# Substitutions in a minibinder against a bacterial phosphohistidine phosphatase

Target phosphatase: MSSTTKTVLILRHAKSSWDTPSISDKDRPLNSRGQRDAPKVGQLLIEEQLVPDLILTSSAKRARQTANLVVGSSQYAHGITEVSQFYLAQPLAYMSYLSDLPDHYSRVMVIGHNPGLELLIDELTGCHETMPTAALAQVCLPIDNWPEILSLNNKNRGQLIRLWRPKETFIQ

Starting minibinder: MKLSLKELDEIERLHIPLFRFVVLDREMGGIFLSEKEIDIAYKLIERIWDRIQRLKKEAKKEEEERRR

Here is the predicted structure of the unmutated complex.
């Protein structure tokens, strides 16, 4: 019984506003579409029985707002952890942070940005997939302990189980 | 004037080292880029990446349609 799995839920922040060009990138908020889509992700988590036991979000305003809206609609019962290293991060920033997690966390959501998230999916699974805003990827890692995420290879890759994209999932 | 799938793949491939450079410079405290330049770069990195992916999707659809 040497192998269990960990789940990483990879969420790209919901759609942000470009209405105020003078605002710094880090402070750009969600637009109205992003505010509508983010709660639908939380509802999806309930429907799919994928409510995480830990939510880690980029410190960018659009990511924090996404996280708050997902929490409000998902029955997630814990605090949201802001991770400044996730702001416009490369894959290694996500993987290094996850590698330090206590092993009792088994389903962890990271909320971040492109191109880093698309590159992260490729790094973990070998899959080349697009991640529009509010897209949610479910990745299963064949690891017992979080530090093992840094040792994945061709023989022990993660698997992309599902990818939900808003235009395909939230038809209303 | 549309960019070909080859041209879009090239732009995508070149986008990655630019992304890495900006991130590394920020982590080092802005050795090469000012805070304002880094801010502009972040806006461009995400926005251009999304546009490249959309254009590649459209180009693949058009190529498939021509082969039918």
């Amino acid at each position: 019984m040497s192998s269990t799995t960990k789940t990483v839920l990879i969420l790209r922040h919901a759609k942000s506003s470009w209405d105020t060009p003078s605002i710094s990138d880090k402070d750009r908020p969600l637009n109205s579409r992003g505010q509508r889509d983010a709660p639908k992700v939380g509802q999806l988590l309930i429907e799919e029985q994928l409510v995480p036991d830990l939510i880690l979000t980029s410190s960018a305003k659009r990511a924090r707002q996404t996280a708050n809206l997902v929490v409000g609609s998902s029955q997630y019962a814990h605090g949201i952890t802001e991770v400044s290293q996730f702001y416009l991060a490369q894959p290694l920033a996500y993987m290094s942070y996850l590698s330090d997690l206590p092993d009792h966390y088994s389903r962890v959501m990271v909320i971040g940005h492109n191109p880093g998230l698309e590159l992260l999916i490729d790094e973990l699974t070998g899959c080349h997939e697009t991640m529009p805003t509010a897209a949610l990827a479910q990745v299963c890692l064949p690891i017992d302990n979080w530090p093992e995420i840094l040792s994945l290879n061709n023989k022990n890759r993660g698997q992309l189980i599902r990818l939900w994209r808003p235009k395909e999932t939230f038809i209303q | 004037m549309k960019l070909s799938l080859k041209e879009l793949d090239e732009i995508e491939r070149l986008h990655i080292p630019l992304f890495r450079f900006v991130v590394l410079d920020r982590e080092m405290g802005g050795i090469f880029l000012s805070e304002k330049e880094i801010d502009i770069a972040y806006k461009l990195i995400e926005r251009i990446w999304d546009r490249i992916q959309r254009l590649k999707k459209e180009a693949k659809k058009e190529e498939e349609e021509r082969r039918r």

Two binder helices lie across the site. The first meets the target around L88, Q90 and P115. The second runs from the target's W18–D25 loop past a basic pocket lined by R12, H13 and R62. All structures and outcomes here are computed rather than measured, and they may be mistaken.

## Mutant 1

The substitutions are R to E at position 26 and R to A at position 54. Binder R26 hydrogen-bonds to the backbone of target Y87, while R54 has no lasting contact. The mutant is predicted to bind less tightly than the baseline, our starting design. Neither new residue engages the target, and binder F19 and V23 lose contacts. Either substitution could be responsible.

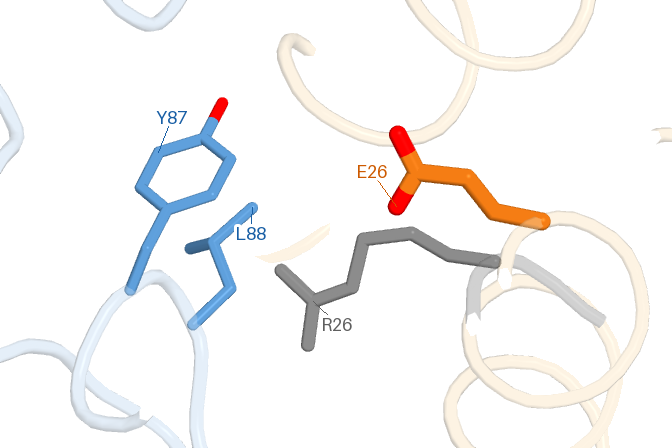
R to E at position 26 beside target Y87 and L88, with the old side chain gray, the new one orange and target residues blue. Here and below, any dashes link polar atoms that lie close in one sampled model; a bond that most other predictions lack is treated as absent in the text.

## Mutant 2

Here we have F to M at position 19 and E to N at position 46. Binder F19 rests against target L88, Q90, P115, G116 and L119. Binder E46 forms salt bridges with target R12, R28 and R62 and a hydrogen bond with H13. Following these substitutions, predicted binding is greatly reduced. No reliable placement emerges, and the effects of losing the ring and the charge cannot be separated.

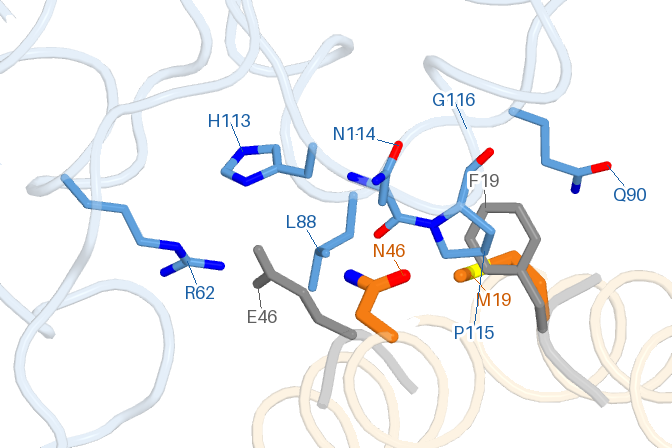
F to M at position 19 and E to N at position 46, overlaid on the earlier pose near target R62, L88 and P115.

## Mutant 3

R to V at position 26 replaces the side chain bonded to target Y87's backbone. This leaves the modelled grip essentially unchanged. Valine makes no lasting contact, so that hydrogen bond seems dispensable. The baseline stays.

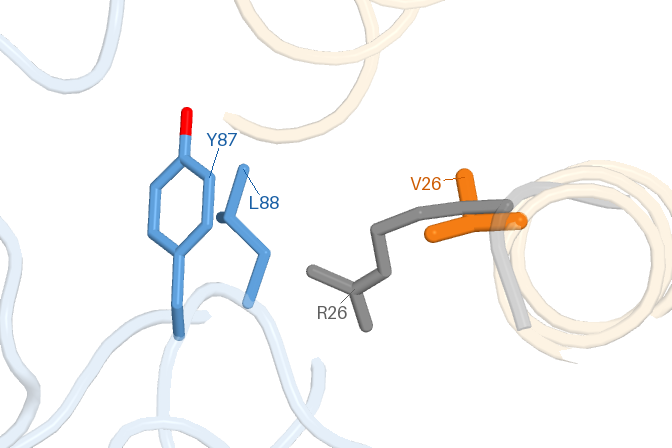
R to V at position 26, beside target Y87 and L88.

## Mutant 4

D to E at position 50 lengthens an acid paired with target R12. The computed result is a loss of binding. The salt bridge survives, so the contacts offer no explanation, though the longer side chain may cost more to hold still.

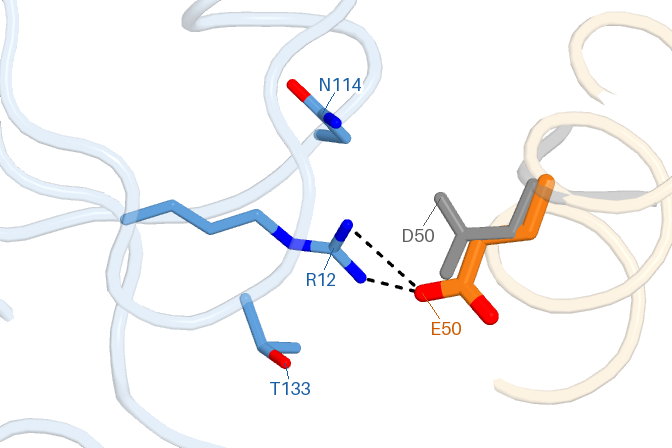
D to E at position 50, with target R12, N114 and T133.

## Mutant 5

R to E at position 26, now alone, reverses the charge beside target Y87. Predicted binding deteriorates sharply. E26 finds no partner, and binder V23 leaves target Q90. Since valine is tolerated, the negative charge is the likely problem, perhaps through repulsion from target D25. The contacts don't explain why adding R to A at position 54 softens the loss.

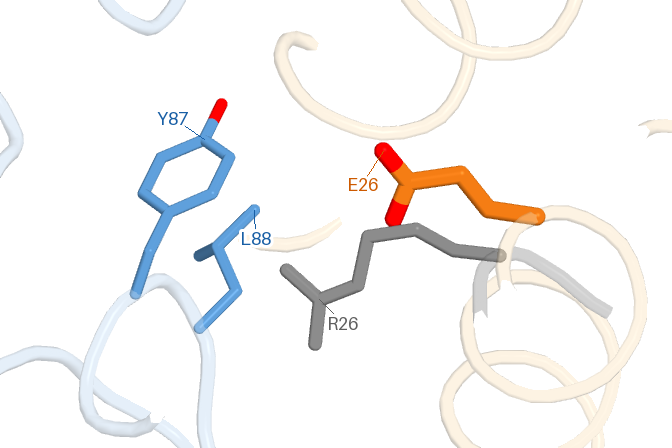
R to E at position 26, near target Y87 and L88.

## Mutant 6

This mutant combines F to W at position 19, on the target's L88/P115 patch, with R to Y at position 26, which bonds to target Y87. It is expected to bind more avidly and becomes the baseline.

Binder W19 keeps most of phenylalanine's contacts, adds target A89 and hydrogen-bonds to the L88 backbone, while binder Y26 only grazes target K26. Binder E46 trades its bridge to target R28 for contacts with L88, H113 and N114, and no longer crowds D25. An indole offers both a broad face and a hydrogen-bond donor, a plausible advantage here, but neither substitution is tested alone.

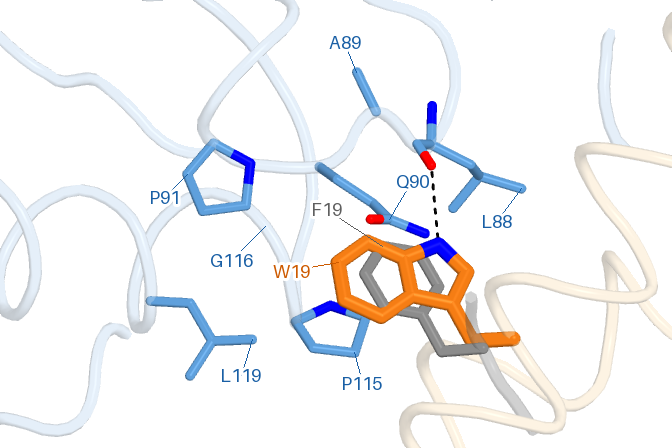
F to W at position 19, among target L88, A89, Q90, P115, G116 and L119.

## Mutant 7

E to K at position 46 replaces the acid bridging target R12 and R62. The modelled complex is far weaker than the baseline. It has no trustworthy arrangement, probably because lysine brings positive charge into an already positive pocket.

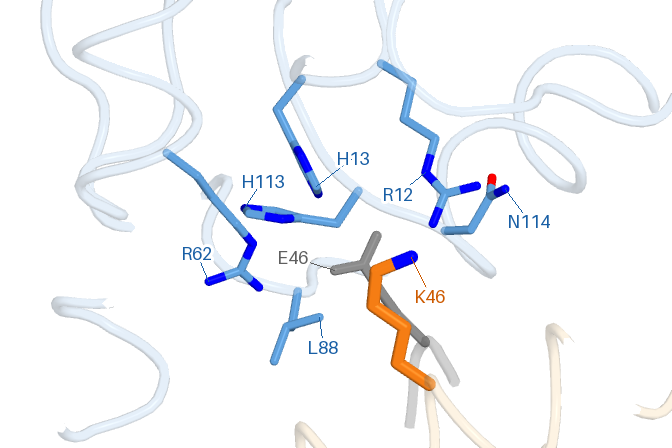
E to K at position 46, overlaid on the earlier pose with target R12, H13 and R62.

## Mutant 8

Next come W to L at position 19 and E to A at position 46, whose original residues contact target L88 and P115, and R12 and R62, respectively. Predicted binding falls steeply, and the binder's position becomes uncertain. Leucine lacks the indole's donor and alanine cannot form salt bridges, so either could contribute.

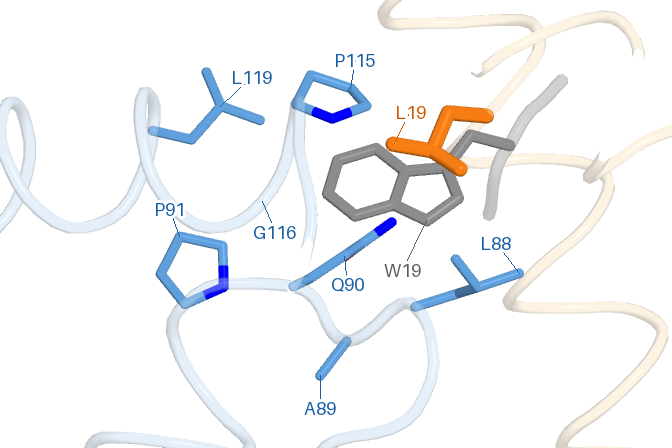
W to L at position 19, with target L88, Q90, P115 and L119.

## Mutant 9

The substitution is K to L at position 43. Binder K43 lies along target W18, S24 and D25 and hydrogen-bonds to the backbones of P21 and I23. Introducing leucine greatly loosens the computed grip. It touches target W18 and R28 but cannot make those bonds, suggesting that this loop needs a donor with long reach.

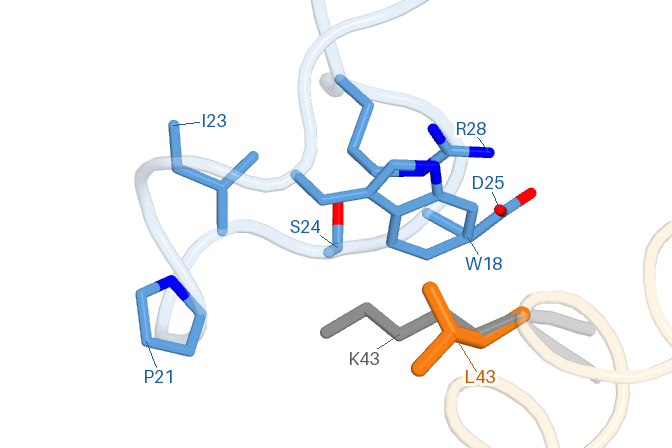
K to L at position 43, against target W18, P21, I23, D25 and R28.

## Mutant 10

R to H at position 20 alters a residue that touches and hydrogen-bonds to target Q90. The prediction is no appreciable change in binding. Histidine preserves both interactions, which probably explains the tolerance. The baseline keeps arginine.

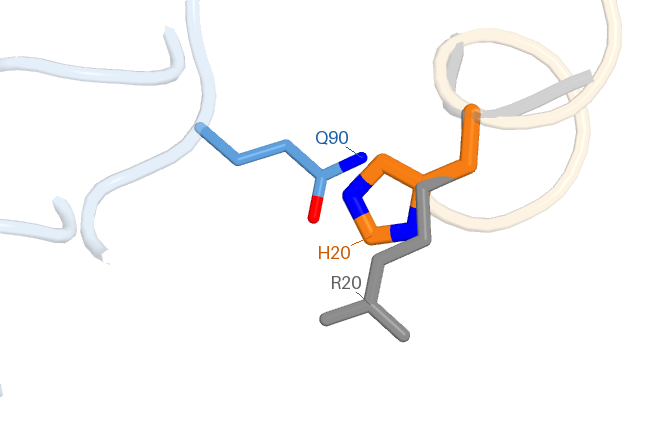
R to H at position 20, beside target Q90.

## Mutant 11

This pair is D to L at position 39 and Y to R at position 42. Binder D39 touches target S24 and bonds to the D25 backbone, while Y42 contacts target D25, Y87 and L88. Computed binding deteriorates badly, with no dependable docking. Losing the hydrogen bond could hurt, as could placing a charge against a partly hydrophobic surface.

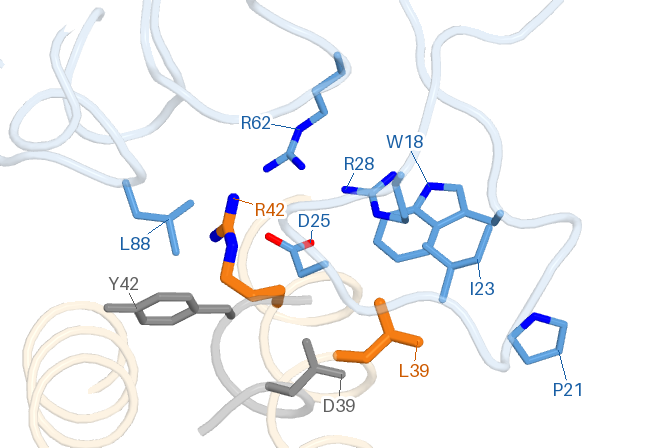
Y to R at position 42 and D to L at position 39, near target D25, R28, R62 and L88.

## Mutant 12

E to Q at position 46 comes with W to F at position 49. Binder E46 pairs with the target's arginines, and W49 lies against target N114 and P115 while hydrogen-bonding to E118. The mutant is expected to bind far less avidly, and its placement is unreliable. Both replacements are similar in shape to the originals, so the missing charge and indole donor are likely suspects.

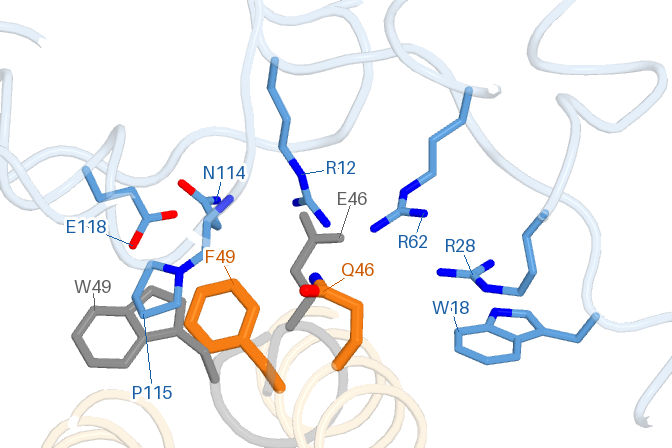
E to Q at position 46 and W to F at position 49, near target R12, R62, P115 and E118.

## Mutant 13

E to N at position 46 and W to L at position 49 replace the partners of target R12 and R62, and of P115 and E118. The predicted complex is much less tight than the baseline. The binder docks differently, with N46 just brushing target Q90 and L49 unengaged. Together, the original residues probably hold the second helix in place.

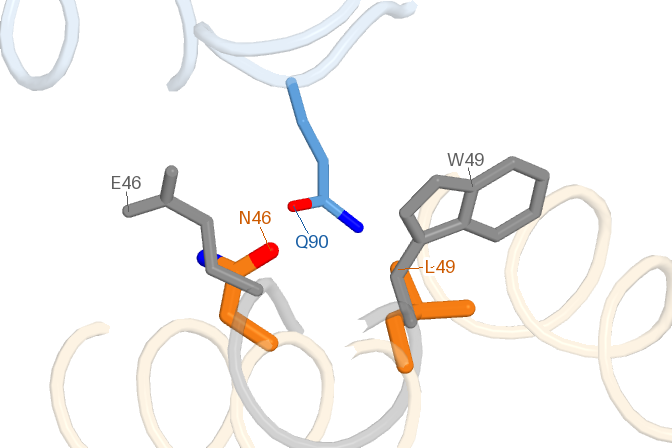
E to N at position 46 and W to L at position 49, with the old binder overlaid on the new pose near target Q90.

## Mutant 14

E to R at position 46 again changes the residue facing target R12, H13 and R62. Modelled binding is drastically reduced, and no convincing complex forms. As with lysine, lost salt bridges and charge repulsion are the likely causes.

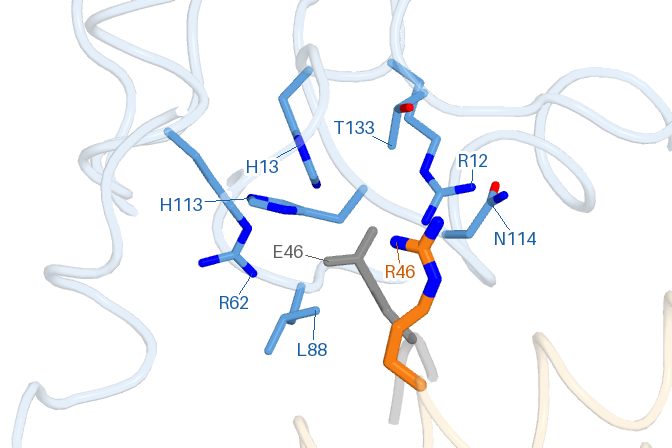
E to R at position 46, overlaid on the earlier pose with target R12, H13 and R62.

## Mutant 15

Y to L at position 42 replaces the ring contacting target D25, Y87 and L88. This improves the predicted grip, and the mutant becomes the baseline. Leucine keeps all three partners, and binder Y26 now rests against target Y87, although binder D39 and E46 lose touches with target S24 and N114, respectively. The smaller hydrophobic side chain may let the helices settle more snugly.

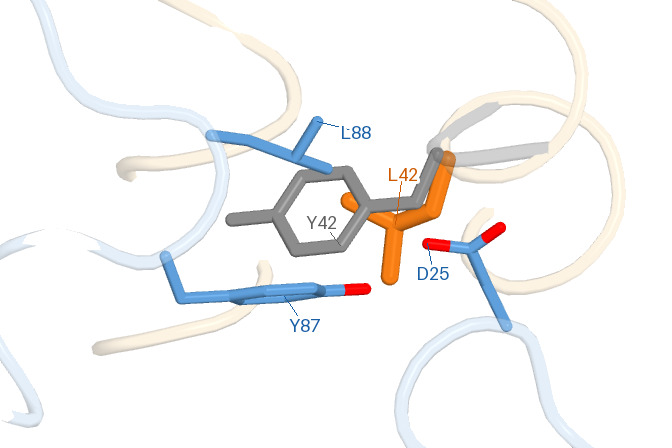
Y to L at position 42, with target D25, Y87 and L88.

## Mutant 16

Here we have V to M at position 23 and E to P at position 35. Binder V23 skims target Y87 and L88, and E35 has no lasting contact. Computed binding shows no real change. Methionine meets both residues more fully and proline stays clear of the target, so the extra contact either adds little or is offset. Neither substitution is kept.

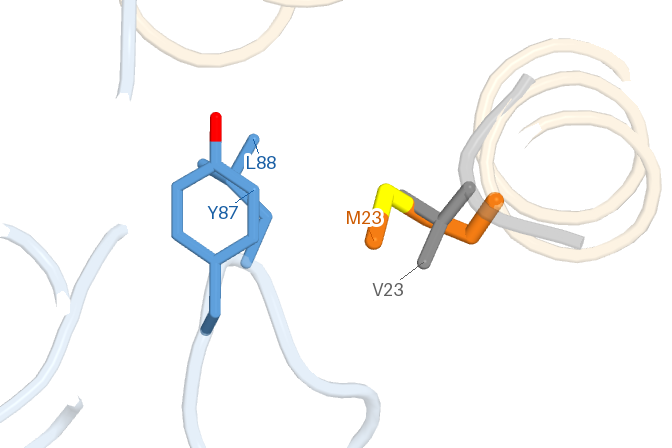
V to M at position 23, beside target Y87 and L88.

## Mutant 17

R to S at position 20 accompanies W to M at position 49. Binder R20 bonds to target Q90, while W49 contacts target N114, P115 and L119 and bonds to E118. Predicted binding deteriorates severely. The binder shifts, S20 only grazes target P115, M49 disengages, and binder W19 loses its bond to target L88. Either substitution could have unseated it.

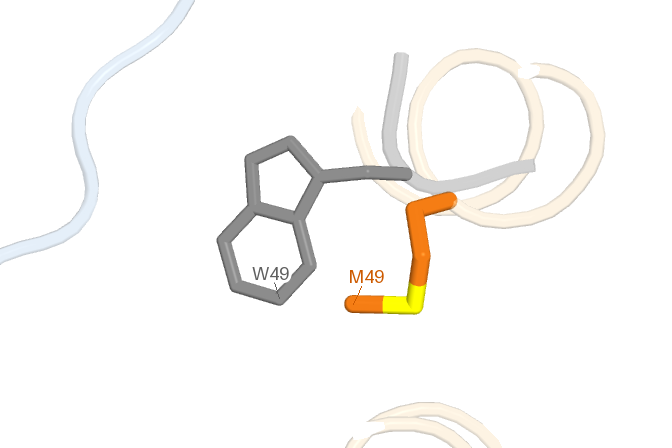
W to M at position 49, with the old binder overlaid on the new pose.

## The resulting design

The best design is mutant 15, carrying F to W at position 19, R to Y at position 26 and Y to L at position 42. It is predicted to bind far better than the starting design, with a confidently modelled interface.

Final sequence: MKLSLKELDEIERLHIPLWRFVVLDYEMGGIFLSEKEIDIALKLIERIWDRIQRLKKEAKKEEEERRR

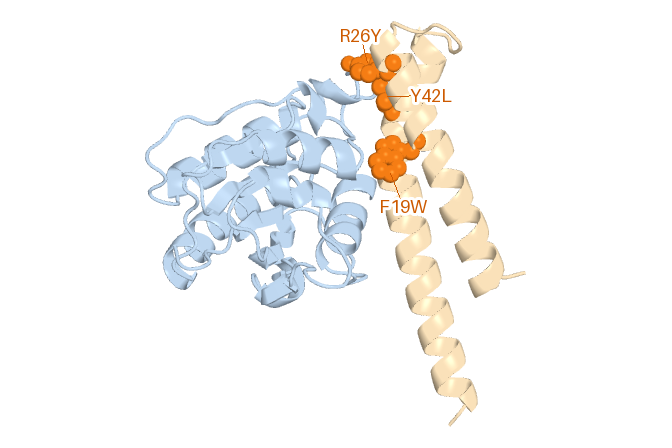
The whole final complex, with the target pale blue, the binder pale orange and the substituted side chains as orange spheres.

## What this target wants

The predictions favor an acid in the target's R12/H13/R62 pocket, supplied by binder E46. Every mutant lacking it fares far worse, although only the positive replacements are tested alone. They also favor lysine over leucine at binder position 43, reaching the target's loop backbone, and aspartate over glutamate at position 50.

Around target Y87, L88 and P115, the predictions favor hydrophobic side chains, with leucine preferred to tyrosine at binder position 42. Binder W19 and W49 each combine a broad ring with a hydrogen bond and look worth keeping, though neither is changed in isolation. Binder position 20 accepts arginine or histidine opposite target Q90, and position 26 tolerates neutral residues. The clearest things to avoid are positive charge at binder position 46, glutamate at 26 and loss of the hydrogen-bond donor at 43.